The binder covers a patch of the YodL-like protein from Bacillales that is made mostly of loops, with short helical stretches and a little strand. Exposed phenylalanines and prolines lie there among charged side chains and accessible backbone groups.

Target sequence: MLKELTLPMLKQKDYDVTIFQTPEFRQKKGYKQVYRLPIKGASHEECLDHAFRSFNVPDRMPADFSGRFLSTGDIVFIDEGRRGQFYYQLKPGGWAQVNRVHIR

Starting binder, an 83-residue helical minibinder: MKEIIKGLEFMIIFYSNARDYYKGWPYKSLEDVGKYLLEFFKKIKKFSDEKLEKLKKYYEKAVEHGNDKENYLEKEIEKLKNQ

All structures and binding effects described here are computational predictions, with no experimental measurements behind them. At the outset, the binder's first helix lies across target F25, R68 and F69, the following loop covers target F52, and the second helix reaches target P58 and D59. Each round makes two mutations in the current lead, initially the starting binder, and compares the variant with it. Mutated residues always belong to the binder.

Round 1 combines E9Y and F40N. E9, in the first helix, rests against target F25, while F40, in the second, covers target P58 and F69. Versus the current lead, this variant is probably the weaker binder. It has no reliable modelled pose, but a small polar asparagine plausibly leaves bare the hydrophobic surface that the phenyl ring covers.

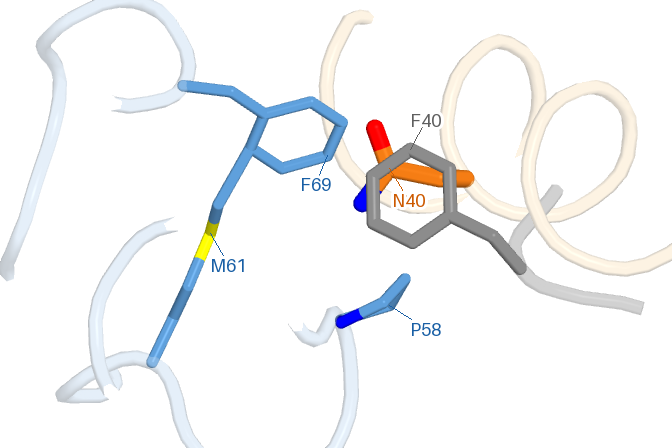
F40N beside target P58, M61 and F69, with the old side chain gray, the new one orange and target residues blue. Throughout, dashed lines are the polar contacts of just the one model drawn; a bond that most other predictions lack is treated as absent in the text.

Round 2 introduces N17H and I44M. First-helix N17 touches target F52 and S71 and hydrogen-bonds to target N56 and the L70 backbone; second-helix I44 has no consistent contact. Next to the current lead, the variant is predicted to bind worse. Its placement is uncertain, though a histidine ring may be unable to reproduce the amide's hydrogen-bond geometry.

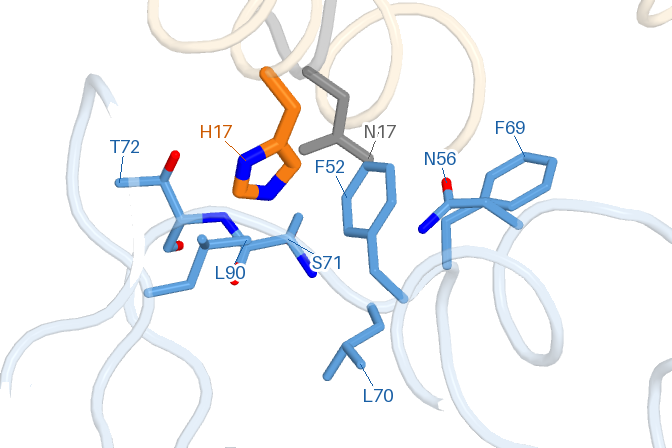
N17H, overlaid on the earlier pose, near target F52, N56, L70 and S71.

Round 3 makes F10Y and F14L in the first helix, where both phenylalanines meet target F69 and F10 also meets target R68. For this binder, the computed association is favored over the current lead, and both mutations are kept. Y10 retains target R68, and L14 retains target F69. Binder Y21 gains hydrogen bonds to target T72 and the K91 backbone, while binder D20 loses its backbone bond to target G93. The smaller leucine may let the helix settle differently, although neither mutation can be credited alone.

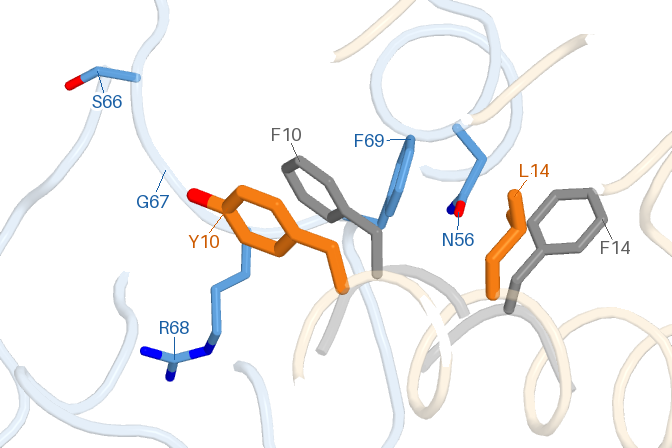
F10Y and F14L near target R68 and F69.

Round 4 reverses two charges with K43E and E74K. Second-helix K43 grazes target P58, and fourth-helix E74 forms a salt bridge with target R26. Versus the current lead, the variant is probably a much weaker binder. No dependable pose emerges; repulsion from target R26, and perhaps from target D59 near binder position 43, is a reasonable inference.

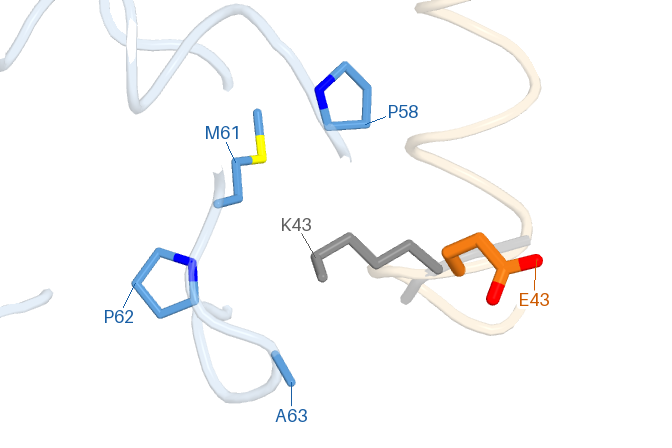
K43E beside target P58, M61, P62 and A63.

Round 5 pairs I12T with E39R. First-helix I12 leans on target F25, and second-helix E39 on target P58. Next to the current lead, the variant is predicted to bind far worse. Its contacts cannot be assigned. Threonine may cover the phenylalanine poorly, but the arginine could also contribute.

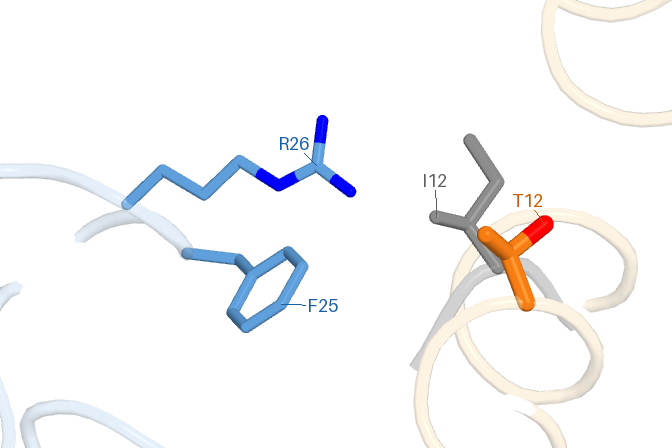
I12T beside target F25 and R26.

Round 6 tests G24M and E39K. Loop residue G24 only brushes target R53, while E39 contacts target P58. For the binder carrying both, the modelled association is favored over the current lead, which it replaces. M24 lies against target D49 and F52, and K39 adds a salt bridge to target D59 while keeping the proline contact. Extra nonpolar coverage and a complementary charge may both help, though round 5 suggests that a cation at position 39 guarantees no gain.

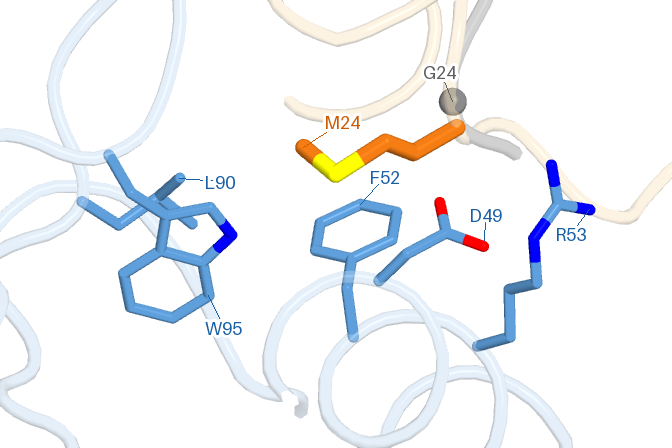
G24M among target D49, F52, R53 and W95.

Round 7 combines I13D and Y21P. First-helix I13 sits among target F25, R68 and F69. Loop residue Y21 spans target F52, T72, L90, K91 and P92, hydrogen-bonding to the threonine. Versus the current lead, this variant is probably far weaker. No pose is trustworthy, but burying a carboxylate and removing a broad aromatic contact could each be costly.

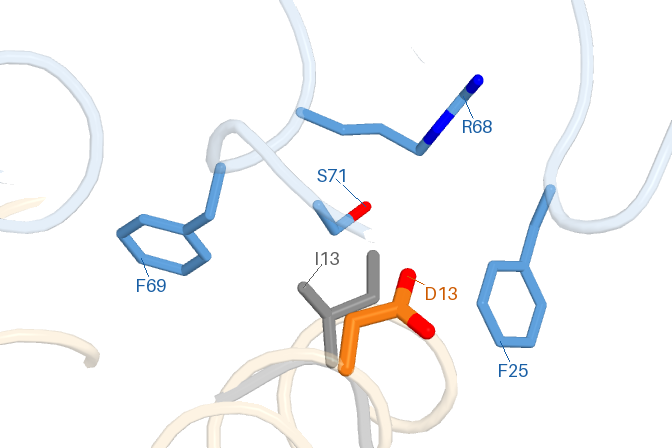
I13D, overlaid on the earlier pose, near target F25, R68 and F69.

Round 8 introduces D20N and K54I. D20, ending the first helix, skims target T72 and P92; third-helix K54 makes no steady contact. Next to the current lead, the variant is predicted to bind better, and both mutations carry forward. N20 only grazes target T72 and I54 stays off the interface, although binder I44 now reaches target F65. The contacts at the mutated positions do not explain the gain.

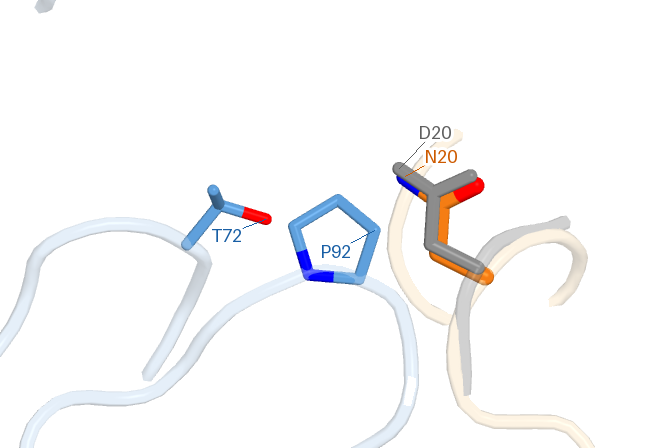
D20N beside target T72 and P92.

Round 9 joins I13D to F40K. I13 contacts target F25, R68 and F69, and F40 contacts target P58, M61 and F69. For this binder, the computed association is strongly disfavored relative to the current lead. The complex is poorly defined, plausibly because both mutations put charges into the hydrophobic packing around target F69.

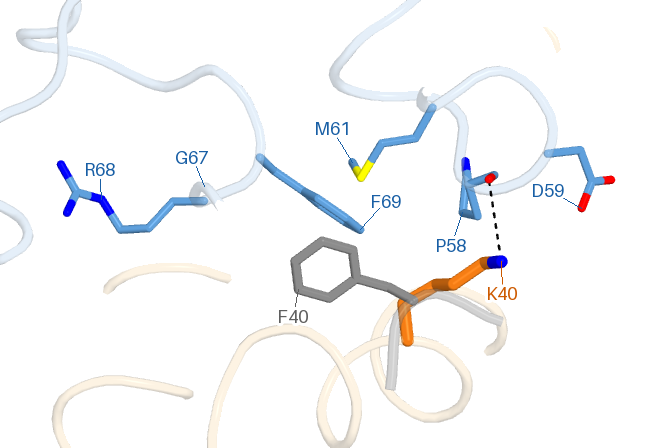
F40K near target P58, D59, M61 and F69.

Round 10 makes I44W and K46I. I44 rests on target M61 and F65, and K46, in the loop after the second helix, lightly touches target A63. Versus the current lead, the variant is probably much weaker. W44 meets target S66 instead, I46 has no steady partner, and the salt bridges from binder K6 and K43 to target E24 and D59 disappear. The indole may be too large for the isoleucine's site, displacing its neighbors.

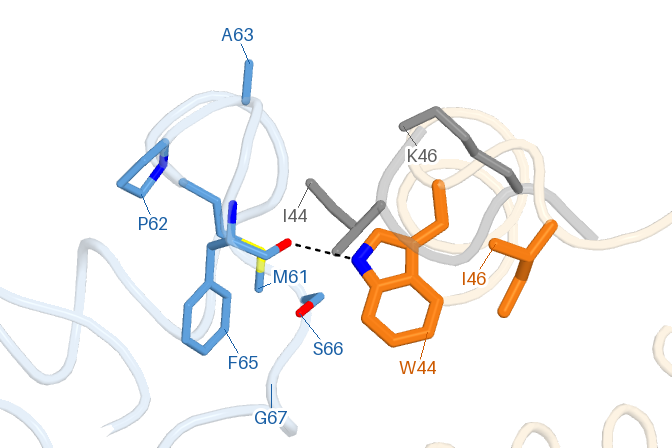
I44W and K46I near target M61, A63, F65 and S66.

Round 11 tests L14F and Y21I. L14 touches target F69, while Y21 stretches from target F52 to T72 and L90 through P92. Next to the current lead, the variant is expected to bind far worse. F14 still meets target F69, but I21 keeps only target F52. Isoleucine presumably lacks both the reach and the hydroxyl this site favors, though restoring F14 may also matter.

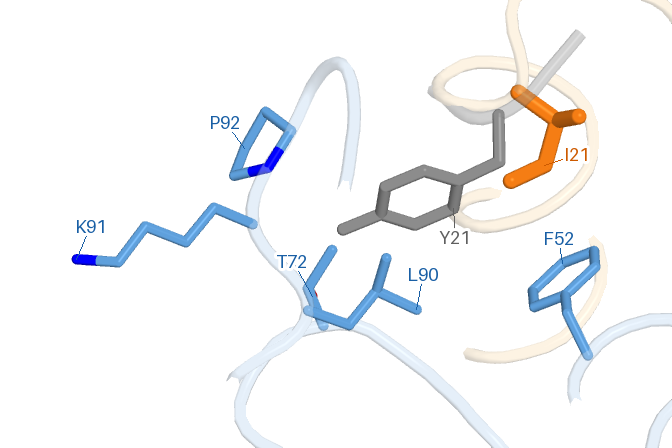
Y21I among target F52, T72, L90, K91 and P92.

Round 12 pairs W25V with K39F. Loop residue W25 covers target F52 and V57; K39 touches target P58 and pairs with target D59. For this binder, the predicted association is strongly disfavored relative to the current lead. V25 retains only target F52, and F39 keeps its neighbors without the salt bridge. Binder K43 also loses its bridge to target D59, so reduced coverage and an unpaired target charge are likely causes.

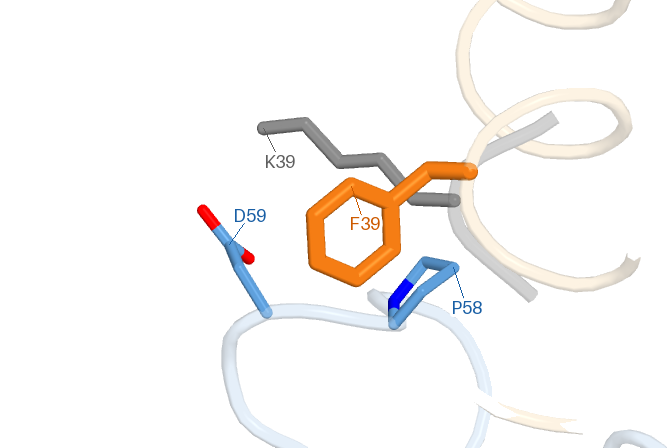
K39F beside target P58 and D59.

Round 13 combines I13Y and Y21I, changing the isoleucine between target F25, R68 and F69 and the tyrosine bonded to target T72. Versus the current lead, the variant is probably a far weaker binder. It cannot be placed reliably. Crowding at position 13 may compound the shortened reach at position 21.

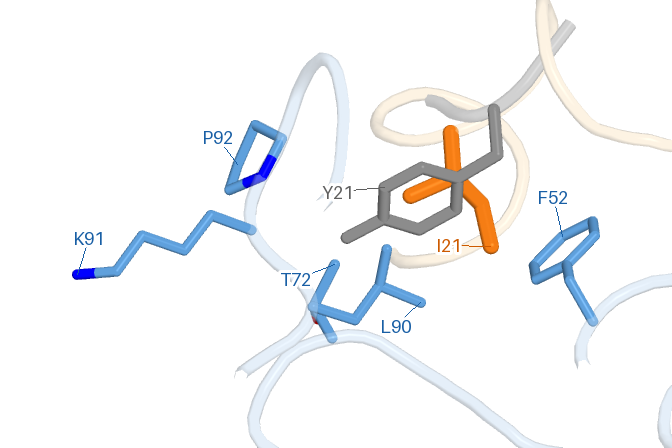
Y21I near target F52, T72 and L90.

Round 14 alters the same sites, centered on target F69 and T72, with I13W and Y21T. Next to the current lead, the variant is predicted to bind much worse. W13 touches target F25, R26 and S71 but leaves R68 and F69, and T21 reaches only target F52. Binder E9 and I12 lose target F25, suggesting that the bulky indole disturbs the seating of the helix.

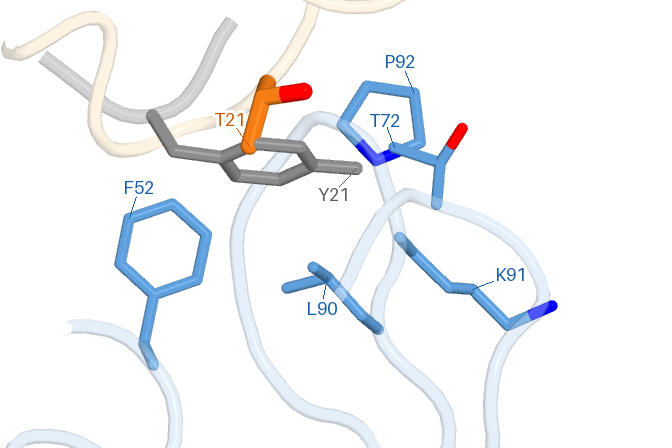
Y21T among target F52, T72, L90, K91 and P92.

Round 15 introduces Y21K and W25L in the loop, where both aromatic residues touch target F52, Y21 extending to target T72 and W25 to target V57. For this binder, the modelled association is heavily disfavored relative to the current lead. K21 finds no stable contact, while L25 meets target F52 and N56. A flexible, charged lysine probably prefers solvent to the tyrosine's site.

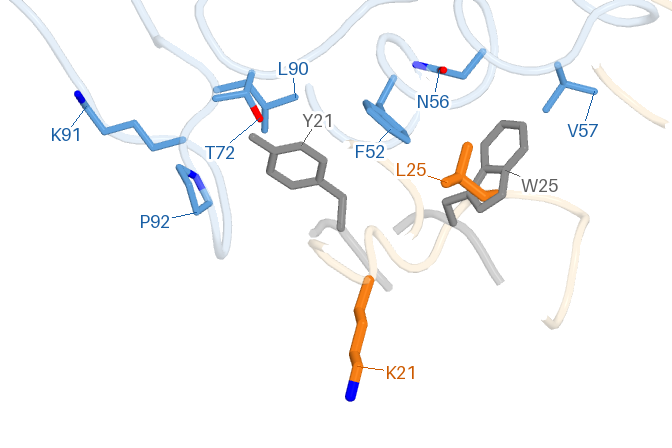
Y21K and W25L near target F52, N56, V57 and T72.

Round 16 makes E9Q and N17Y. E9 lies on target F25, and N17 hydrogen-bonds to target N56 and the L70 backbone. Versus the current lead, the variant is probably much weaker. No credible pose results. As with histidine in round 2, a ring may not fit where the compact amide does, although neither round isolates this position.

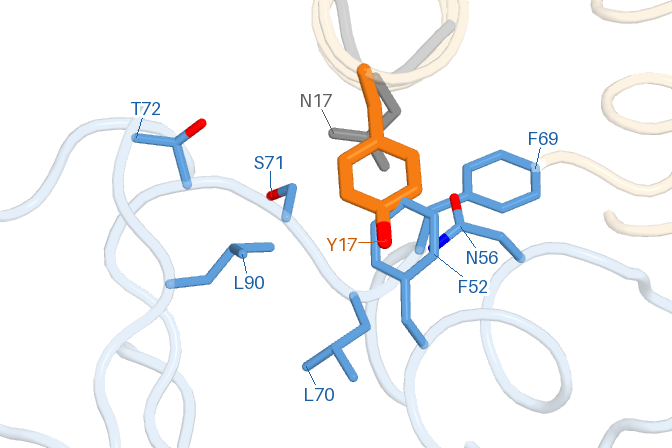
N17Y, overlaid on the earlier pose, near target F52, N56, L70 and S71.

Round 17 tests Y10M and Y36V. Y10 covers target R68 and F69, and second-helix Y36 touches target P58. Next to the current lead, the variant is predicted to bind worse. Both replacements keep those partners, and V36 adds target F69, but binder K43 loses its salt bridge and binder I44 leaves target M61 and F65. The rings may help hold the helices in position.

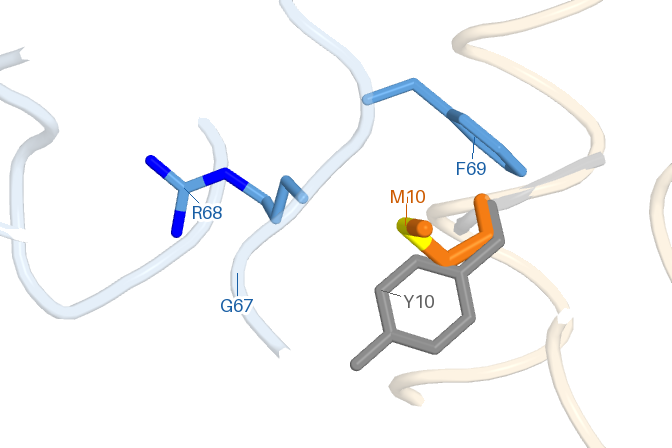
Y10M beside target G67, R68 and F69.

Round 18 pairs L14E with K45Q. L14 contacts target F69, and second-helix K45 hydrogen-bonds to the backbone of target S66 and G67. For this binder, the computed association is strongly disfavored relative to the current lead. The pose is unresolved, but glutamate likely suits the phenyl ring poorly, and glutamine may weaken the backbone bonds.

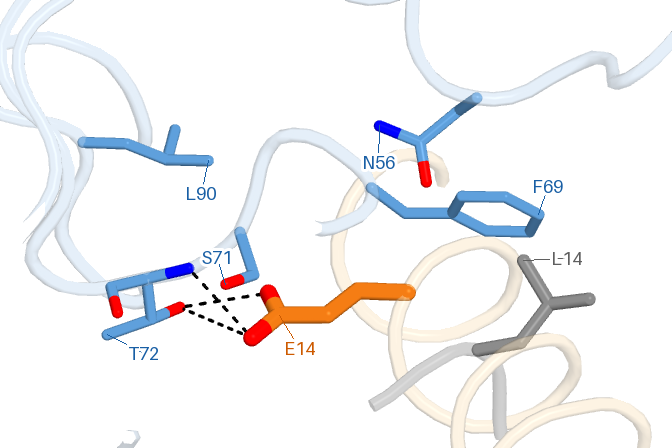
L14E near target N56, F69 and S71.

The best design overall is the round 8 variant, which carries F10Y, F14L, D20N, G24M, E39K and K54I and is predicted to bind far better than the start.

Its sequence: MKEIIKGLEYMIILYSNARNYYKMWPYKSLEDVGKYLLKFFKKIKKFSDEKLEILKKYYEKAVEHGNDKENYLEKEIEKLKNQ

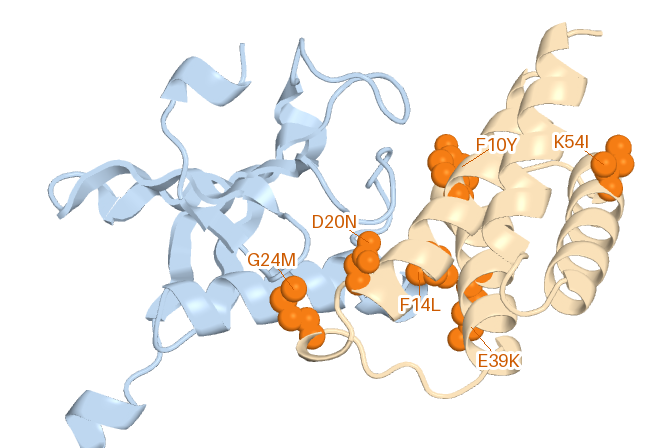
The whole final complex, with the target pale blue, the binder pale orange and side chains that differ from the start as orange spheres.

Because the mutations come in pairs, preferences at single positions remain inferences. The predictions favor a largely hydrophobic face around target F25 and F69, formed by binder Y10, I12, I13, L14 and F40, with moderately sized aliphatic side chains at positions 13, 14 and 44. They favor a compact amide at binder position 17, a tyrosine at 21 that both packs and hydrogen-bonds, and large nonpolar side chains at 24 and 25 over target F52. At the rim they favor complementary charges, with binder K39 and K43 facing target D59, binder K6 facing target E24 and binder E74 facing target R26. They disfavor charges within the hydrophobic face, rings at binder positions 13, 17 and 44, reversal of those rim charges, and loss of the aromatic side chains at 21, 25 and 40.